Engineer: The target is a SnoaL-like domain-containing protein from Actinomycetota: MAYDVEIVRRAFIAFEHRDAGALLEICSPHIVFEPVTARLAAGGEPYCGHAGMLRYLDDVARVWQELRPTPDRYRTGEGGLVVATGRVYAWGVGRVIDSPAGWLWRVEDGRITYGRVFGTAAGALEAAGMLTPDA

The starting nanobody, numbered sequentially along its chain, is: QVQLQESGGGLVQAGGSLRLSCVASGRIDDDYIMVWFRQAPGKERKFVAAIRGGRTYYAESVKGRFTISRDNAKNTVHLQMNSLKPEDTAVYYCHSEHINRPPAYWGKGTQVTVSS

Analyst: All structures and binding outcomes here are computed predictions, not laboratory measurements.

Engineer: Binder Ile33, in CDR1, rests against target His50, Ala51 and Leu54, while His98, in CDR3, grazes Ala51. What are I33E and H98F likely to do to binding?

Analyst: Likely diminish it greatly. No reliable binding pose emerges, perhaps because glutamate brings charge into a largely nonpolar patch. The starting design remains the reference.

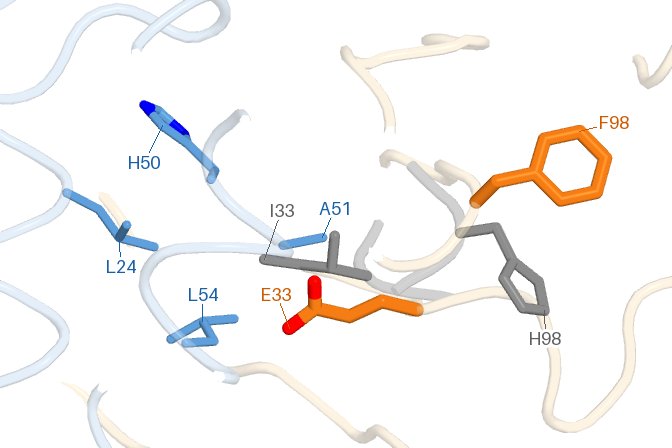
I33E and H98F near target His50, Ala51 and Leu54, with old side chains gray, new ones orange and target residues blue. The close-ups each come from a single predicted structure, whose polar contacts are dashed; the text follows the consensus of the predictions, so the two can differ.

Engineer: In CDR3, Glu97 lies against target Gly49, His50 and Ala51, hydrogen-bonding to the backbone of the latter two. Asn100 brushes target Arg55. Do E97G and N100R weaken or strengthen binding?

Analyst: They weaken predicted binding sharply, leaving the pose uncertain. Glycine cannot make those side-chain hydrogen bonds, and the new arginine might repel target Arg55.

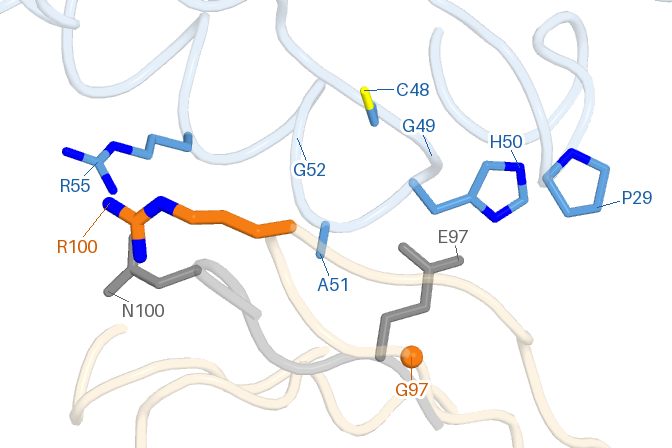
E97G and N100R near target Gly49, His50, Ala51 and Arg55.

Engineer: Tyr57, in CDR2, covers target Ala20, Leu24 and Leu54; His95, in CDR3, just reaches target Pro29. Does the Y57F, H95S mutant outperform the reference?

Analyst: No, it is predicted to underperform badly, with no dependable pose. Phenylalanine keeps the ring and His95 contributes little contact, so the contacts don't explain this.

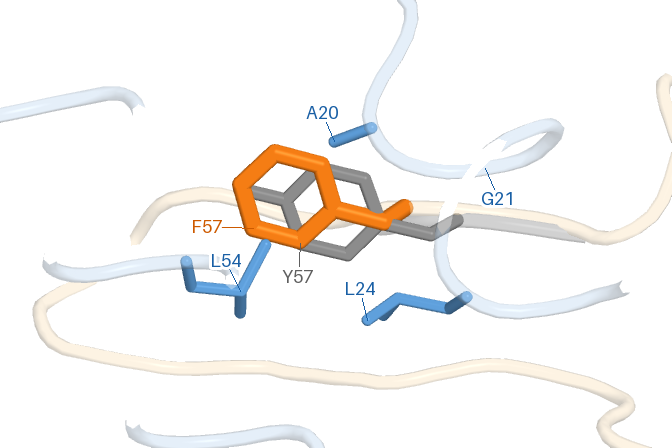
Y57F beside target Ala20, Leu24 and Leu54.

Engineer: Ile99, in CDR3, touches target Ala51, and its backbone hydrogen-bonds to target Arg55. Is I99T, paired with Y57W over the leucines, neutral for binding?

Analyst: No, the pair is predicted to be very detrimental, and the binder cannot be placed reliably. Tryptophan may crowd the site, or threonine may offer too little nonpolar surface.

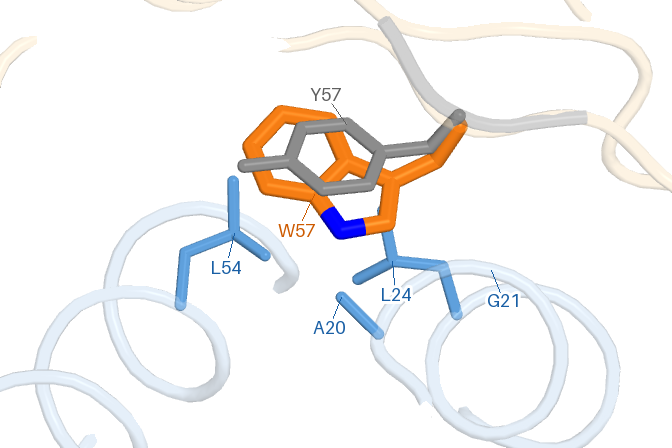
Y57W, laid onto the reference pose, near target Ala20, Leu24 and Leu54.

Engineer: In CDR2, Arg52 contacts target Leu54 and forms a salt bridge with Asp58, while Ala59 sits against target Glu25. After R52H and A59R, does the binder attach better?

Analyst: No, it is expected to attach far less well, without a convincing pose. Arginine may be too bulky for alanine's spot, though the two effects cannot be separated.

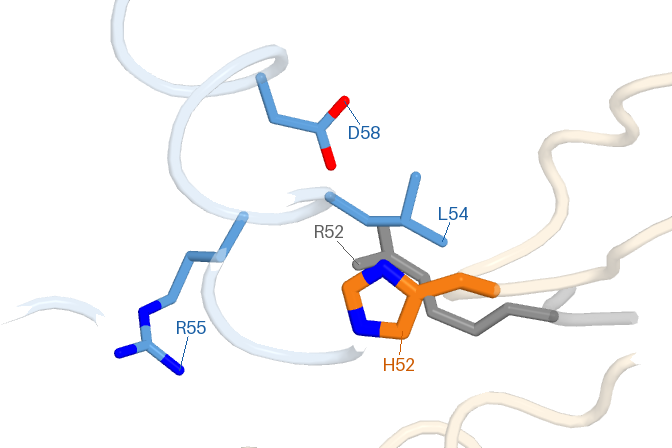
R52H beside target Leu54, Arg55 and Asp58.

Engineer: What are E97F and N100Y likely to do, replacing the glutamate that holds the target backbone and the asparagine beside target Arg55?

Analyst: Likely reduce binding greatly; no trustworthy pose appears. Target His50 and Ala51 lie at the start of a helix, where exposed backbone NH groups suit a carboxylate. Phenylalanine presumably leaves them unsatisfied.

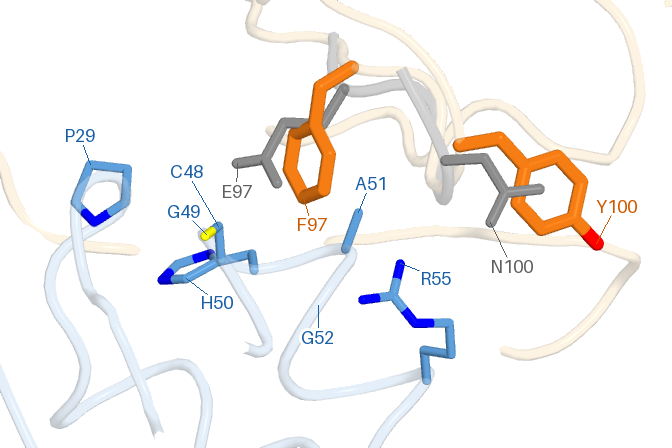
E97F and N100Y, laid onto the reference pose, near target His50, Ala51 and Arg55.

Engineer: Do E97T and I99Y, both at positions touching target Ala51, weaken or strengthen binding?

Analyst: They weaken it severely in the prediction, and the pose is unresolved. Threonine can hydrogen-bond, but is uncharged and probably too short to stand in for glutamate.

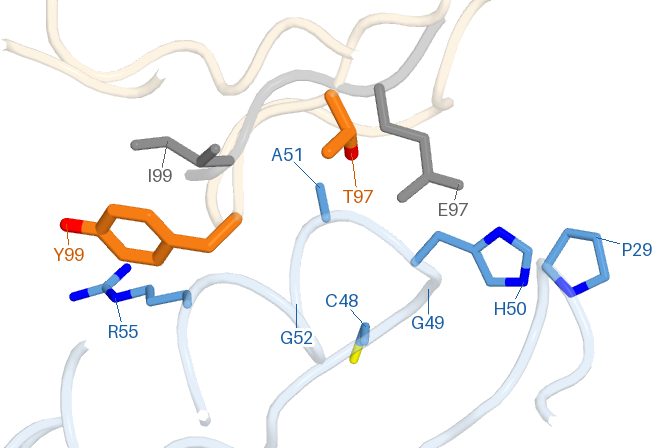
E97T and I99Y near target His50, Ala51 and Arg55.

Engineer: Take I99Y with N100Y, at the positions next to target Ala51 and Arg55. Does that mutant outperform the reference?

Analyst: Yes, it is predicted to, and it becomes the reference. Tyr99 keeps the backbone hydrogen bond to target Arg55, lies against Leu54 and Arg55, and hydrogen-bonds to Asp58. Tyr100 also leans on target Arg55, while binder Arg52 loses its Leu54 contact. Tyrosine's ring and hydroxyl plausibly suit this mixed nonpolar and charged surface, though neither replacement earns sole credit. Both appeared earlier in poorly faring mutants, which points to losing Glu97 as the problem there.

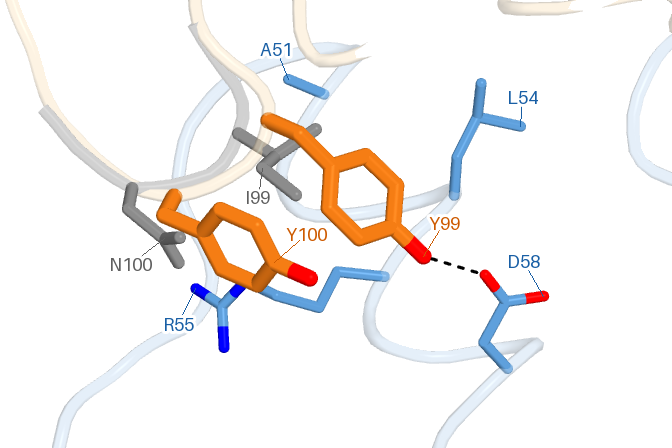
I99Y and N100Y beside target Leu54, Arg55 and Asp58.

Engineer: Tyr57 now touches target Gly21 as well as Ala20, Leu24 and Leu54, and His98 still grazes Ala51. Are Y57N and H98M neutral together?

Analyst: No, they are predicted to be highly detrimental, giving no credible pose. Asparagine may be too short to cover that patch, although methionine could share the blame.

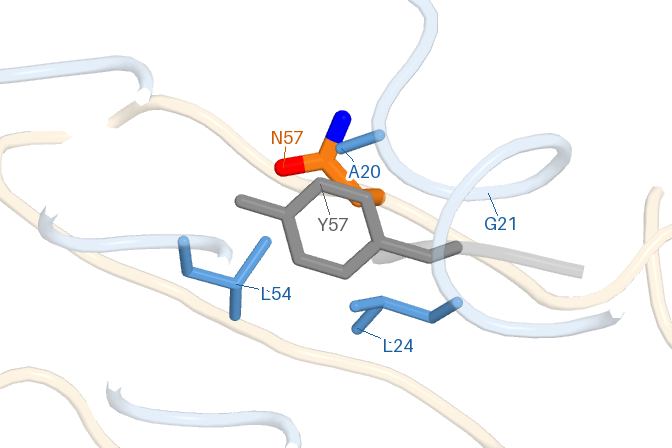
Y57N near target Ala20, Gly21, Leu24 and Leu54.

Engineer: The binder's own Arg55, in CDR2, forms a salt bridge with target Asp58, and Glu97 still holds the target backbone. Does R55K with E97Y improve attachment?

Analyst: No, modelled attachment is far poorer, with no settled pose. Lysine preserves the charge, so losing the Glu97 hydrogen bonds is the likelier cause.

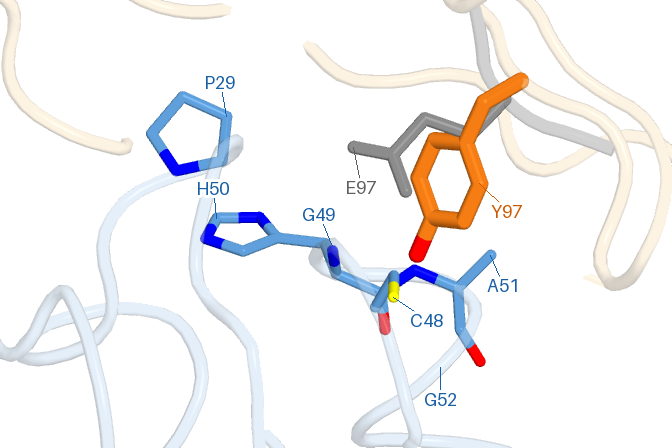
E97Y, laid onto the reference pose, near target Gly49, His50 and Ala51.

Engineer: Ala59 sits against target Glu25, and Tyr100 against target Arg55. What are A59R and Y100V likely to do?

Analyst: Likely diminish binding greatly, with the pose again in doubt. Both A59R mutants fare poorly despite the nearby acid, suggesting crowding, but removing the Tyr100 ring may matter too.

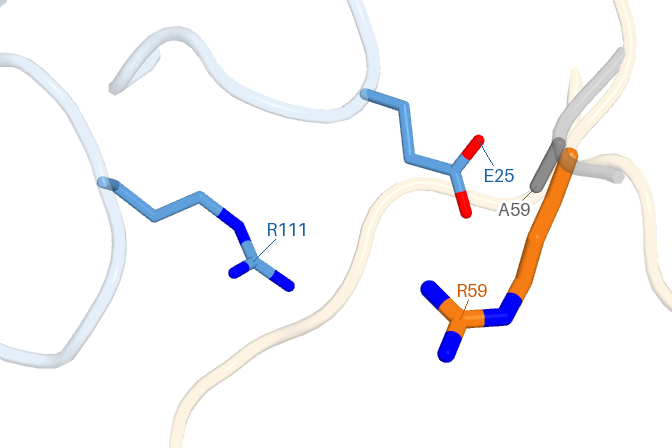
A59R, laid onto the reference pose, near target Glu25 and Arg111.

Engineer: Binder Arg55 pairs with target Asp58, whereas Pro102, in CDR3, has no consistent target contact. Do R55S and P102R weaken or strengthen binding?

Analyst: Neither; predicted binding holds about steady, and the reference stands. Ser55 makes no lasting contact, and Arg102 only skims target Cys48. The salt bridge seems dispensable, unless Arg102 offsets its loss.

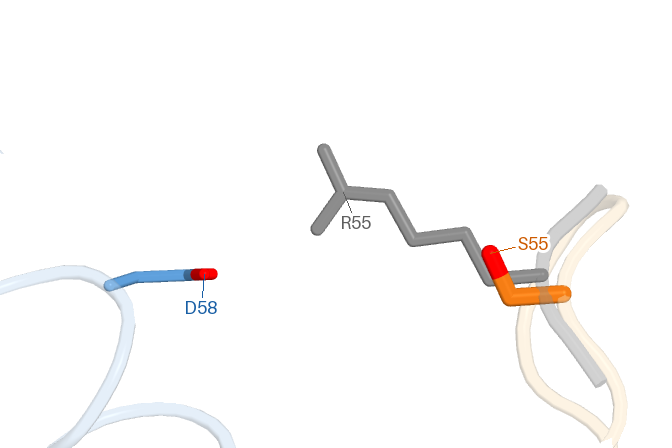
R55S beside target Asp58.

Engineer: Binder Arg52 retains its salt bridge to target Asp58, and Pro103, in CDR3, makes no regular contact. Does the R52Y, P103E mutant outperform the reference?

Analyst: Yes, it is predicted to bind better and becomes the reference. Tyr52 gives up the salt bridge and rests on target Leu54. Glu103 makes no steady contact, and Tyr100 loses its contact with target Arg55. Covering the leucine may be worth more than the charge pair, though Glu103 could help indirectly.

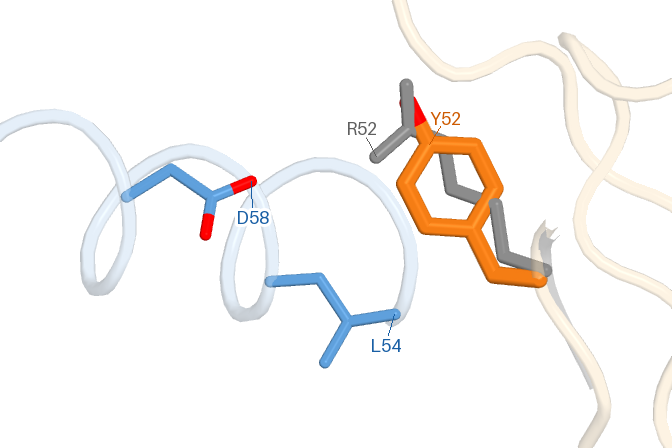
R52Y beside target Leu54 and Asp58.

Engineer: Is R55F with Y57H neutral? They replace the binder's remaining salt bridge to target Asp58 and the ring spanning Ala20, Gly21, Leu24 and Leu54.

Analyst: No, predicted binding is far worse, and no firm pose emerges. Since the mutant with serine at binder position 55 held steady, the lost charge seems an unlikely explanation. Histidine may fit poorly, or phenylalanine may crowd its neighbours.

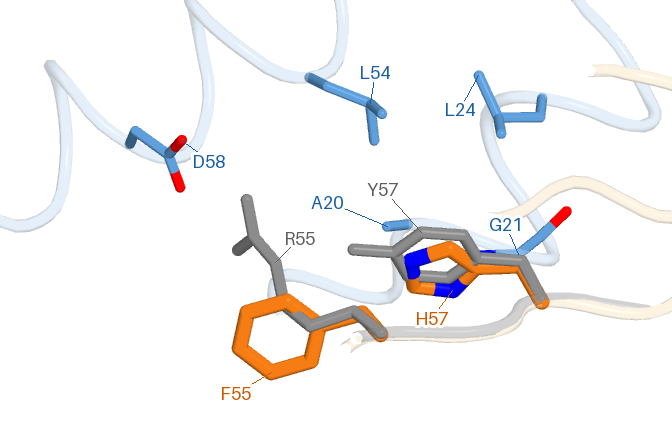
Y57H and R55F, laid onto the reference pose, near target Leu24, Leu54 and Asp58.

Engineer: Ile33 still touches target His50, Ala51 and Leu54, and Tyr57 covers its same patch. After I33L and Y57Q, does the binder attach better?

Analyst: No, about as before in the prediction, so the reference stays. Leu33 keeps isoleucine's contacts. Gln57 touches target Ala20, Gly21 and Leu24 and hydrogen-bonds to the Gly21 backbone, but neither it nor Tyr52 contacts Leu54. The new bond may offset that loss, so a ring at position 57 appears optional.

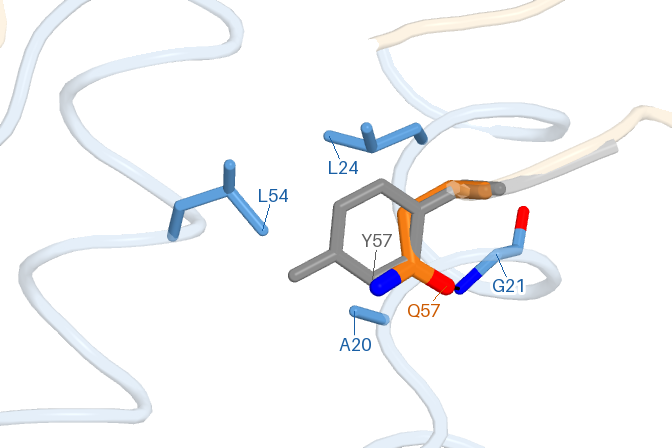
Y57Q near target Ala20, Gly21, Leu24 and Leu54.

Engineer: Which design is best overall?

Analyst: The one carrying R52Y, I99Y, N100Y and P103E, with a confidently modelled interface and far better predicted binding than the start: QVQLQESGGGLVQAGGSLRLSCVASGRIDDDYIMVWFRQAPGKERKFVAAIYGGRTYYAESVKGRFTISRDNAKNTVHLQMNSLKPEDTAVYYCHSEHYYRPEAYWGKGTQVTVSS

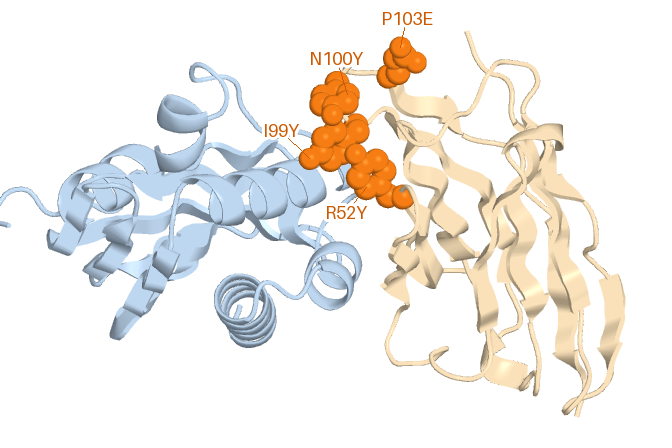
The final complex, with the target pale blue, the binder pale orange and side chains that differ from the start as orange spheres.

Engineer: What does this target want from a binder?

Analyst: The predictions favor glutamate at binder position 97, holding the backbone of target His50 and Ala51; every mutant lacking it fares far worse. Around target Leu54, they favor isoleucine or leucine at 33 and tyrosines at 52 and 99, with Tyr99 also bonding to target Arg55 and Asp58. Position 57 accepts tyrosine or, alongside Leu33, glutamine.

Binder framework residues Phe37, Phe47 and Trp106 together cover target Leu24, Pro29 and His50, and the Glu60 backbone bonds to target Glu25, though none of these is varied. Salt bridges to target Asp58 appear individually expendable.

Because replacements come in pairs, the cautions are tentative: the predictions disfavor glutamate at 33, arginine in place of the small Ala59, and phenylalanine, tryptophan, asparagine or histidine at 57.